Student: The target is ORF060, from Bacilli: MDTNKLKSKLVYNKIDPSTLLDSLKEKGINISKSSYYKRMRGEVEFSLSEIRSIADILELTPEEIMDIFFN

The starting nanobody, numbered sequentially along its chain, is: QVQLVESGGGLVQAGDSLRLSCAASGRTFRLAATGWFRQALGKEREFVAVIKGIRARIYYTDSVKGRFTISRDNAKNTVYLQMNSLKPEDTAVYYCARMVFPGREEVRRPEDYDYWGQGTQVTVSS

Co-folded model of the target and the binder:
């Protein structure tokens, strides 16, 4: 996963981590702030369901999904 | 959890205009789809209009195209429905609705929306 590219997408769309996590929580995906930062440091991987939900929220193209999460 | 509050309904004459507002709570407002459905007496709830996602994509049902305009103010967490050239057929209770994951979801089906307001009555007399 390229965490810098993910951060860049979040900053570009003006989405802070709390807002992202709240949106995920509304659909039953519960990630604590600490667990989110472990993923961003590469200590834990995002699950496929988490990646799909983040991609939906950010409206990522398939190319962007592969470039960010599966590189 | 999310609270949707509609306002702006009322009694008007055919040809008049009304503007509906839907105030939403929560910081995920601009990520969601927020739209309008309406239900006339004795009929099923039908899709009217939606504005969705971070790209603010807009869809209308055919019968309101050119007469109704949906807009979104992210600073006020509010969606507006400007209804021009109103007809008696537009008489209904208008419901604001919200869908959290709009990117891949169909936006026209009421069963796909997560949150609903209490509704506001619009009556158009001839």
């Amino acid at each position: 996963m390229d965490t810098n590219k993910l951060k860049s997408k979040l900053v570009y769309n003006k989405i802070d981590p709390s807002t992202l996590l709240d949106s995920l929580k509304e659909k039953g995906i519960n990630i604590s702030k600490s667990s989110y930062y472990k993923r961003m440091r590469g200590e834990v991987e995002f699950s496929l369901s988490e990646i799909r939900s983040i991609a939906d929220i950010l409206e990522l193209t398939p190319e962007e999904i592969m470039d960010i999460f599966f590189n | 959890q999310v609270q949707l509050v509609e306002s702006g309904g009322g009694l008007v004459q055919a040809g008049d205009s009304l503007r509906l507002s839907c105030a939403a709570s929560g910081r995920t407002f601009r990520l969601a789809a927020t739209g309008w459905f309406r239900q006339a007496l004795g009929k099923e709830r039908e899709f009217v209009a939606v504005i969705k996602g971070i790209r603010a994509r807009i869809y209308y049902t055919d019968s309101v195209k050119g007469r109704f305009t949906i807009s979104r103010d992210n600073a006020k967490n509010t969606v507006y429905l400007q209804m021009n050239s109103l007809k008696p057929e537009d008489t209904a209770v208008y419901y604001c609705a919200r869908m959290v994951f709009p990117g891949r979801e169909e936006v026209r089906r009421p069963e796909d929306y997560d949150y609903w307001g209490q509704g506001t009555q619009v009556t158009v007399s001839s």

Tutor: All structures and binding outcomes here are computed predictions, not measurements.

Student: Do R30S, L31N and G53S make it a weaker binder?

Tutor: Yes, it is predicted to be weaker. In the starting design, our reference, CDR1's Arg30 hydrogen-bonds to the backbone of target Asn13 and Lys14, Leu31 rests against target Ile15 and Ile57, and CDR2's Gly53 grazes target Glu59. The variant has no reliable pose, but serine's short reach and asparagine's polarity plausibly suit those CDR1 sites poorly.

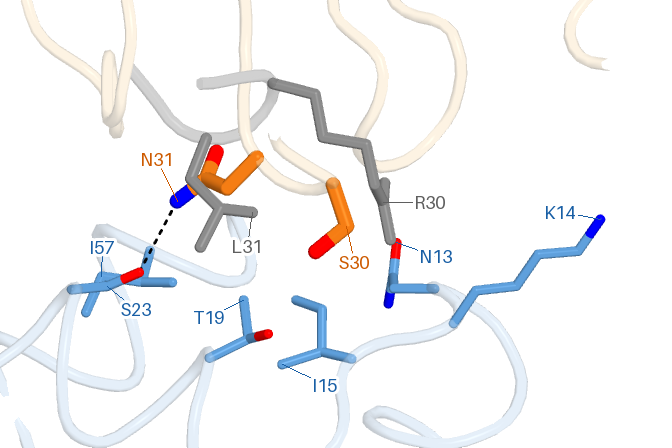
R30S and L31N near target Asn13, Lys14, Ile15 and Ile57, with old side chains gray, new ones orange and target residues blue. These views use one predicted model apiece and draw its polar contacts as dashes; the discussion ignores those that don't recur across predictions.

Student: Are I54Y and R55W an improvement or a regression?

Tutor: A predicted regression. In CDR2, Ile54 lies against target Asn13 and Leu58, with a backbone hydrogen bond to Glu59, while Arg55 forms a salt bridge to that glutamate. The variant cannot be placed confidently; two large rings may crowd this patch.

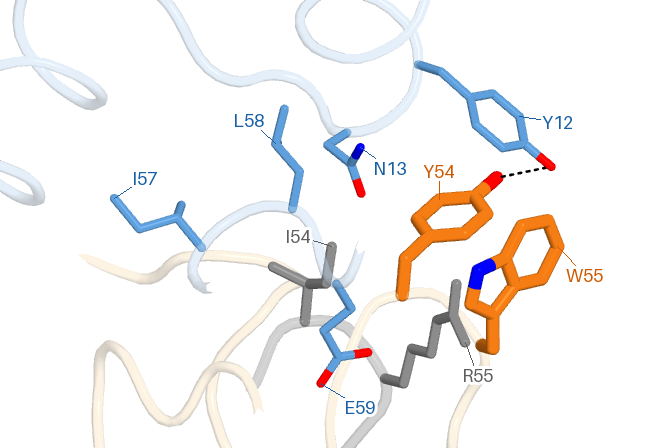
I54Y and R55W near target Asn13, Leu58 and Glu59.

Student: Would L31Y, R55N and D114S tighten or loosen the grip?

Tutor: Loosen it, the model says, leaving the pose uncertain. Tyrosine may be too bulky for Leu31's site, and asparagine lacks Arg55's charge. CDR3's Asp114 only brushes target Lys27 in the reference.

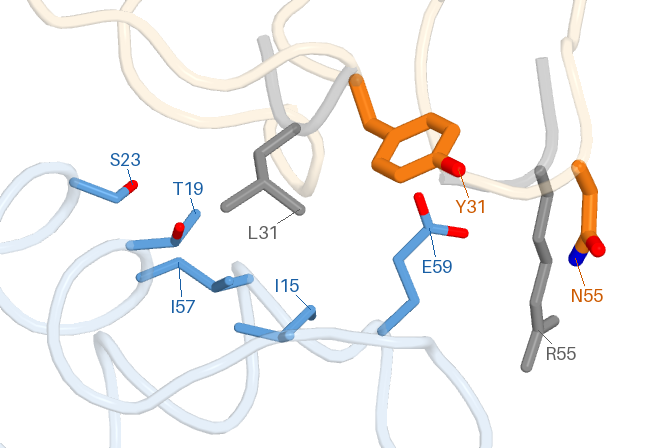
L31Y and R55N laid onto the reference pose, near target Ile15, Ile57 and Glu59.

Student: How do R55I and Y115D affect affinity?

Tutor: Predicted affinity is about the same, so the reference stays. Ile55 gives up the salt bridge but nestles against target Asn13, Leu58 and Glu59. In CDR3, Tyr115's faint touch on target Glu26 disappears. The pose shifts, and binder Arg30 replaces Arg27 as the partner of target Asp22. Arg55's charge looks dispensable here.

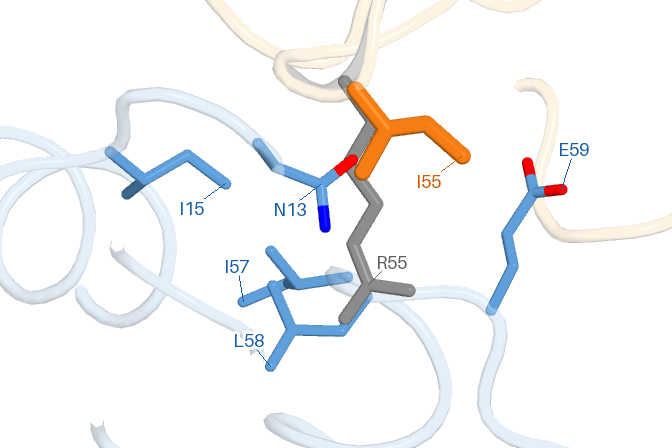
R55I near target Asn13, Leu58 and Glu59, with the old binder laid onto the new pose.

Student: Gain, loss or no change from R27Q and L31M?

Tutor: A predicted loss, without a trustworthy pose. CDR1's Arg27 lies along target Ser18 and Thr19 and pairs with Asp22. Neutral glutamine cannot keep that salt bridge, and flexible methionine may fit less snugly than Leu31.

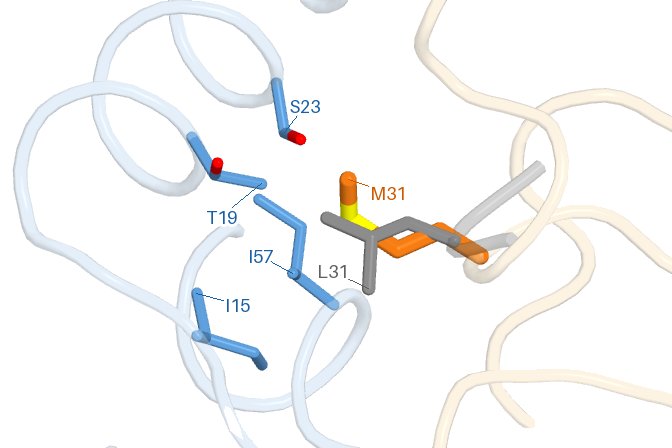
L31M near target Ile15, Thr19, Ser23 and Ile57.

Student: Do R55Y, V100T and G103S weaken binding?

Tutor: No, predicted binding is stronger, and this becomes the reference. Tyr55 leans on target Glu59 without the salt bridge. In CDR3, Thr100 sits against target Glu26 and Lys27 as valine did, and Ser103, like glycine, skims Asp56. Binder Leu31 also reaches target Thr19. Threonine may suit its charged neighbours better, but no edit can be credited alone.

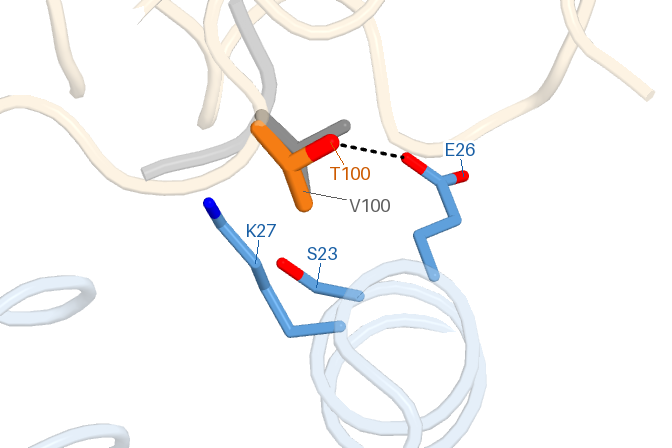
V100T near target Ser23, Glu26 and Lys27.

Student: Is the variant with G53D, R98S and F101W better or worse?

Tutor: Far worse in the prediction, with no dependable pose. Asp53 would put negative charge near target Glu59, and Ser98 removes CDR3's salt bridge to target Glu26. Tryptophan also enlarges Phe101, which sits among target Ser23, Leu24, Lys27, Ser53, Asp56 and Ile57. Their effects cannot be separated.

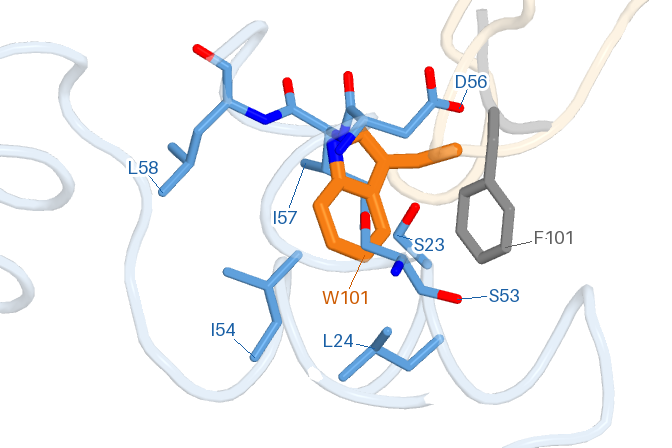
F101W laid onto the reference pose, near target Ser23, Leu24, Ser53, Asp56 and Ile57.

Student: Would Y55R, R57S and I58T tighten or loosen the hold?

Tutor: They are expected to loosen it, and the pose is unresolved. These CDR2 edits remove Tyr55's contact with target Glu59 and the salt bridge Arg57 now makes to it; Ile58 has no steady contact. Restoring arginine at 55 apparently does not compensate.

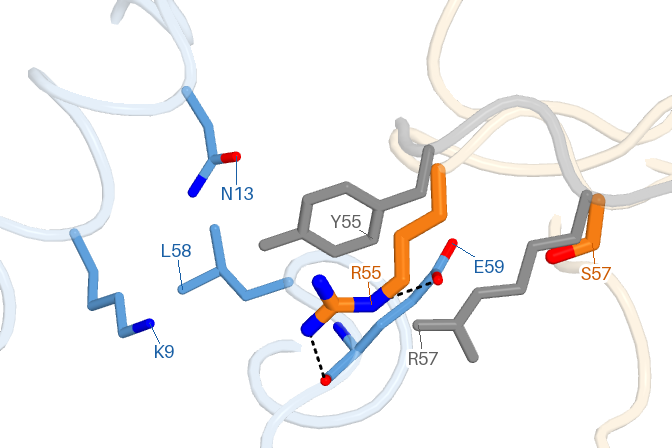
Y55R and R57S near target Asn13, Leu58 and Glu59.

Student: What do R30F, L31W and Y55I do to affinity?

Tutor: Predicted affinity drops sharply, and no clear pose emerges. Phenylalanine cannot donate Arg30's hydrogen bonds, and tryptophan may overfill Leu31's site. Ile55 was tolerated in an earlier step, so I suspect the CDR1 edits.

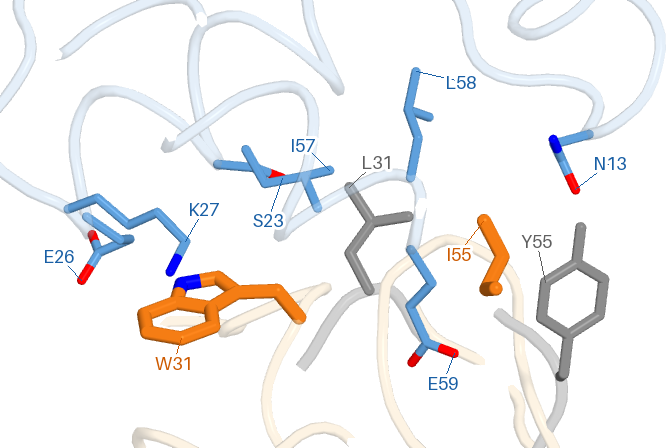
L31W and Y55I near target Asn13, Ser23, Ile57 and Glu59.

Student: Gain, loss or no change from A56G, P102I and R108G?

Tutor: A large predicted gain, giving a new reference. CDR3's Pro102 only grazed target Asp56; Ile102 makes a backbone hydrogen bond to it and presses against Glu59. Unlike proline, isoleucine has a backbone NH to donate, which may explain this. Binder positions 56 and 108 make no steady contact before or after, though glycines could help indirectly. Leu31 loses target Thr19, and Thr100 no longer packs against target Lys27.

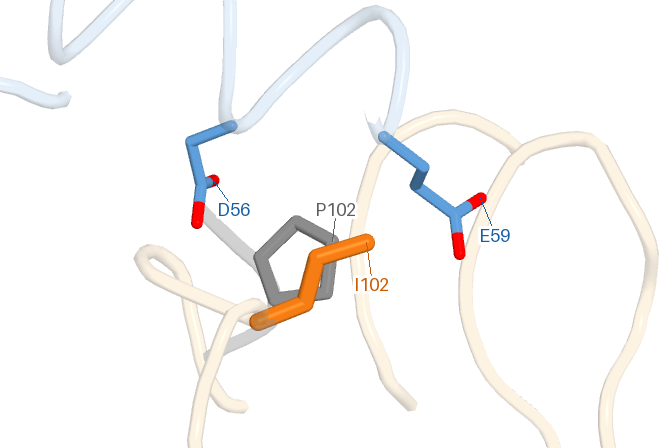
P102I near target Asp56 and Glu59.

Student: Do R27K, T100V and I102L make a weaker binder?

Tutor: Yes, by prediction. Lys27 in the binder hydrogen-bonds to target Ser18 but loses arginine's salt bridge to Asp22, and binder Thr28 loses its packing against target Glu26. Val100 and Leu102 keep their predecessors' contacts, so CDR1 is the likelier cause: positive charge alone may not replace arginine's reach.

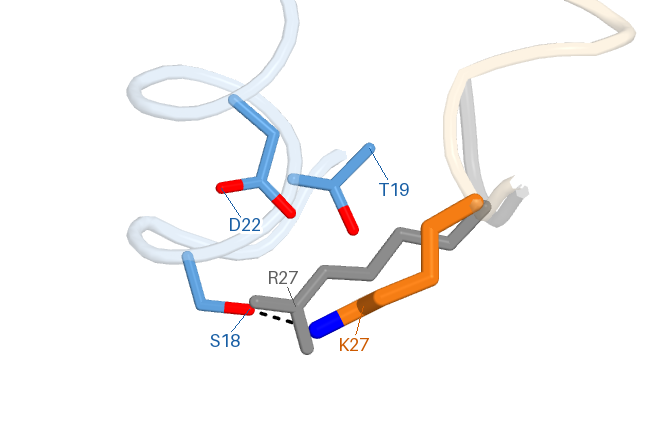
R27K near target Ser18, Thr19 and Asp22.

Student: Are I54V and Y55W an improvement or a regression?

Tutor: A large computed regression. The shorter Val54 keeps target Asn13 but loses Leu58 and the backbone bond to Glu59. Trp55 leaves Glu59 too, lying against target Tyr12 and hydrogen-bonding to Asn13. These new contacts seem a poor trade.

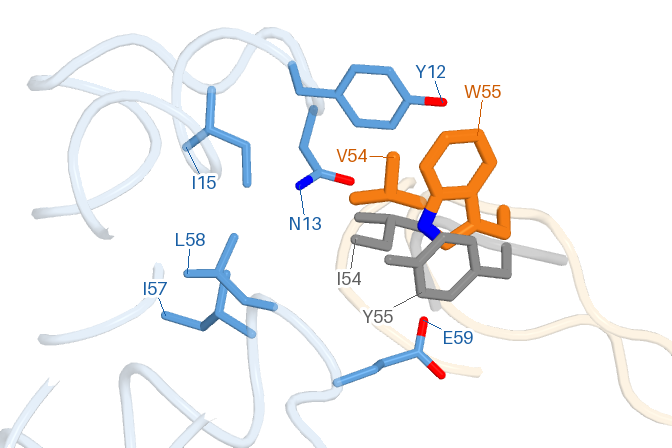
I54V and Y55W near target Tyr12, Asn13, Leu58 and Glu59.

Student: Would Y55K and S103L tighten or loosen the grip?

Tutor: Neither, the model suggests, so the reference stands. Lys55 stays against target Glu59 and adds a backbone hydrogen bond, while binder Arg57 loses its salt bridge there. Ser103 now bonds to target Asp56 through both backbone and hydroxyl; Leu103 keeps the backbone bond and packs against Asp56 and Glu59. The exchanges may cancel.

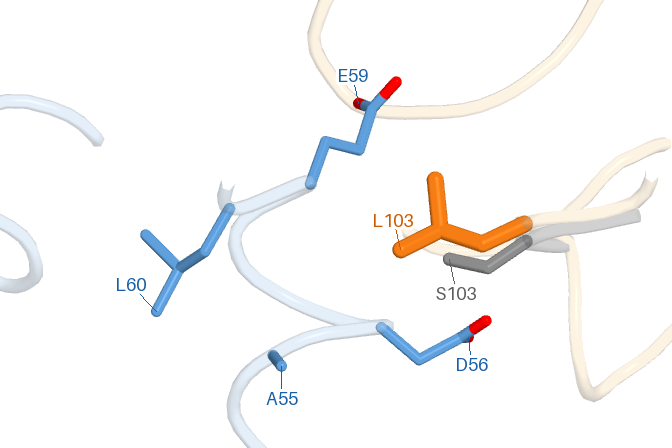
S103L near target Asp56 and Glu59.

Student: What is the effect of F101W and E106N on affinity?

Tutor: Predicted affinity increases, making this the reference. Phe101 touches target Lys27 and Asp56 at this stage, and the broader Trp101 adds Ser53. CDR3 position 106 has no steady contact either way, though removing a negative charge near an acidic target might help. The earlier loss involving F101W may therefore reflect its companion edits or the different loop.

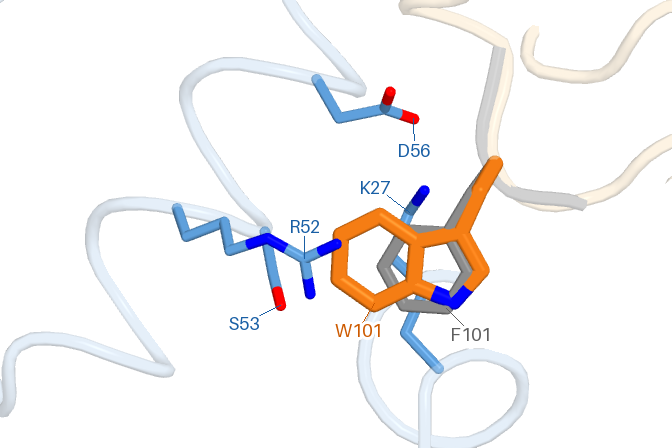
F101W near target Lys27, Ser53 and Asp56.

Student: Gain, loss or no change from K52R, T100A and I102S?

Tutor: A large predicted loss. Ser102 loses Ile102's hold on target Asp56 and Glu59, and Ser103's backbone bond to Asp56 goes too. Ala100 stays against target Glu26 and Lys27 but lacks Thr100's backbone bond to Lys27. CDR2 position 52 still just grazes Glu59. Although Trp101 gains contacts, the loop seems poorly anchored, suggesting that a backbone NH at 102 is not enough.

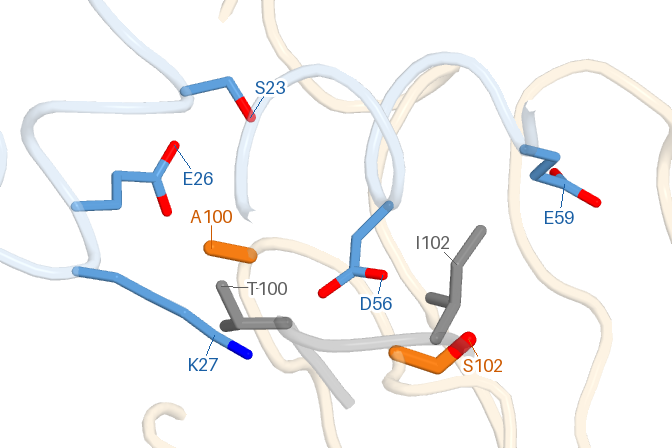
T100A and I102S near target Glu26, Lys27, Asp56 and Glu59.

Student: Do T100W and I102R weaken binding?

Tutor: Yes, greatly, in the prediction, and the pose is uncertain. Tryptophan may not fit Thr100's place beside target Glu26 and Lys27. Arginine might seem suited to target Asp56 and Glu59, but it may lack isoleucine's compact fit.

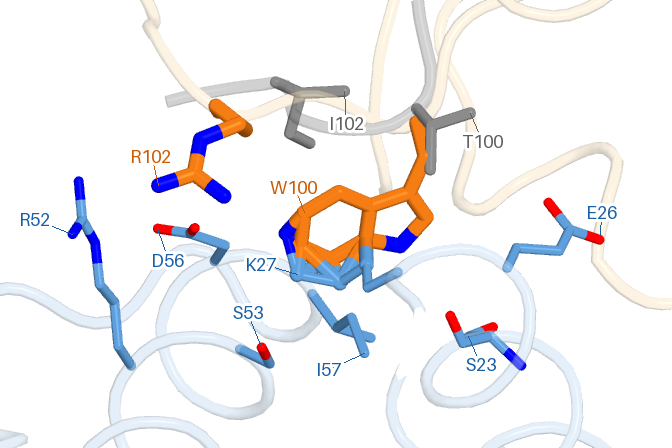
T100W and I102R near target Glu26, Lys27, Arg52 and Asp56.

Student: Are R30A, Y55D and R57D an improvement or a regression?

Tutor: A large predicted regression, with no convincing pose. Alanine cannot make Arg30's bonds to the target backbone, and aspartates replacing Tyr55 and Arg57 probably repel target Glu59.

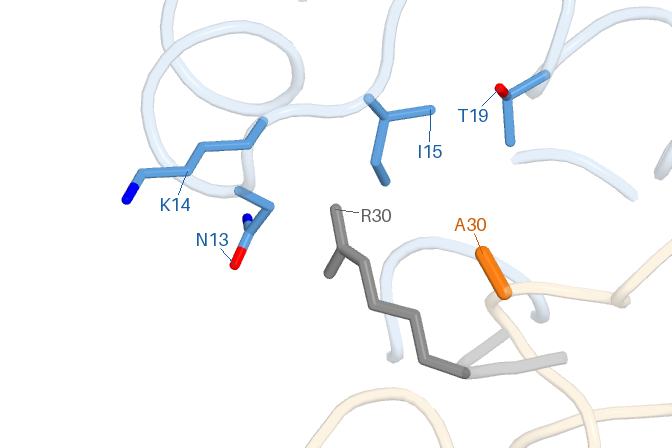
R30A laid onto the reference pose, near target Asn13 and Lys14.

Student: Which design is best overall?

Tutor: The one carrying R55Y, A56G, V100T, F101W, P102I, G103S, E106N and R108G. It has a confidently modelled interface and far better predicted binding than the start: QVQLVESGGGLVQAGDSLRLSCAASGRTFRLAATGWFRQALGKEREFVAVIKGIYGRIYYTDSVKGRFTISRDNAKNTVYLQMNSLKPEDTAVYYCARMTWISRENVGRPEDYDYWGQGTQVTVSS

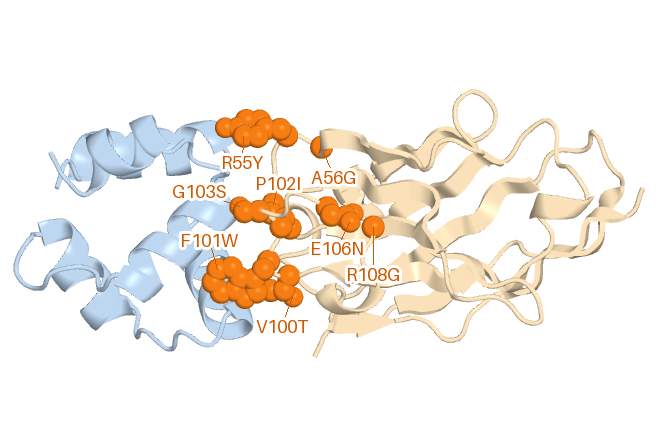
The final complex, with the target pale blue, the binder pale orange and side chains that differ from the start as orange spheres.

Student: What does this target want from a binder?

Tutor: The predictions favor arginines at binder positions 27, 98 and 57, facing target Asp22, Glu26 and Glu59, and at 30 for the backbone of Asn13 and Lys14. They favor medium-sized hydrophobic side chains elsewhere: Leu31 on target Ile15 and Ile57, Ile54 on Leu58, and Ile102 on Glu59, its backbone bonding to Asp56.

Binder Thr28 and Thr100 offer small polar side chains beside target Glu26, Trp101 supplies a broad ring, and Ser103 bonds to target Asp56. Positions 55 and 103 allow some variety. The predictions discourage acids facing target Glu59, large rings at binder positions 31, 54 and 100, tryptophan at 55, and shrinking 54 or 102. Every step combines edits, so each preference remains an inference.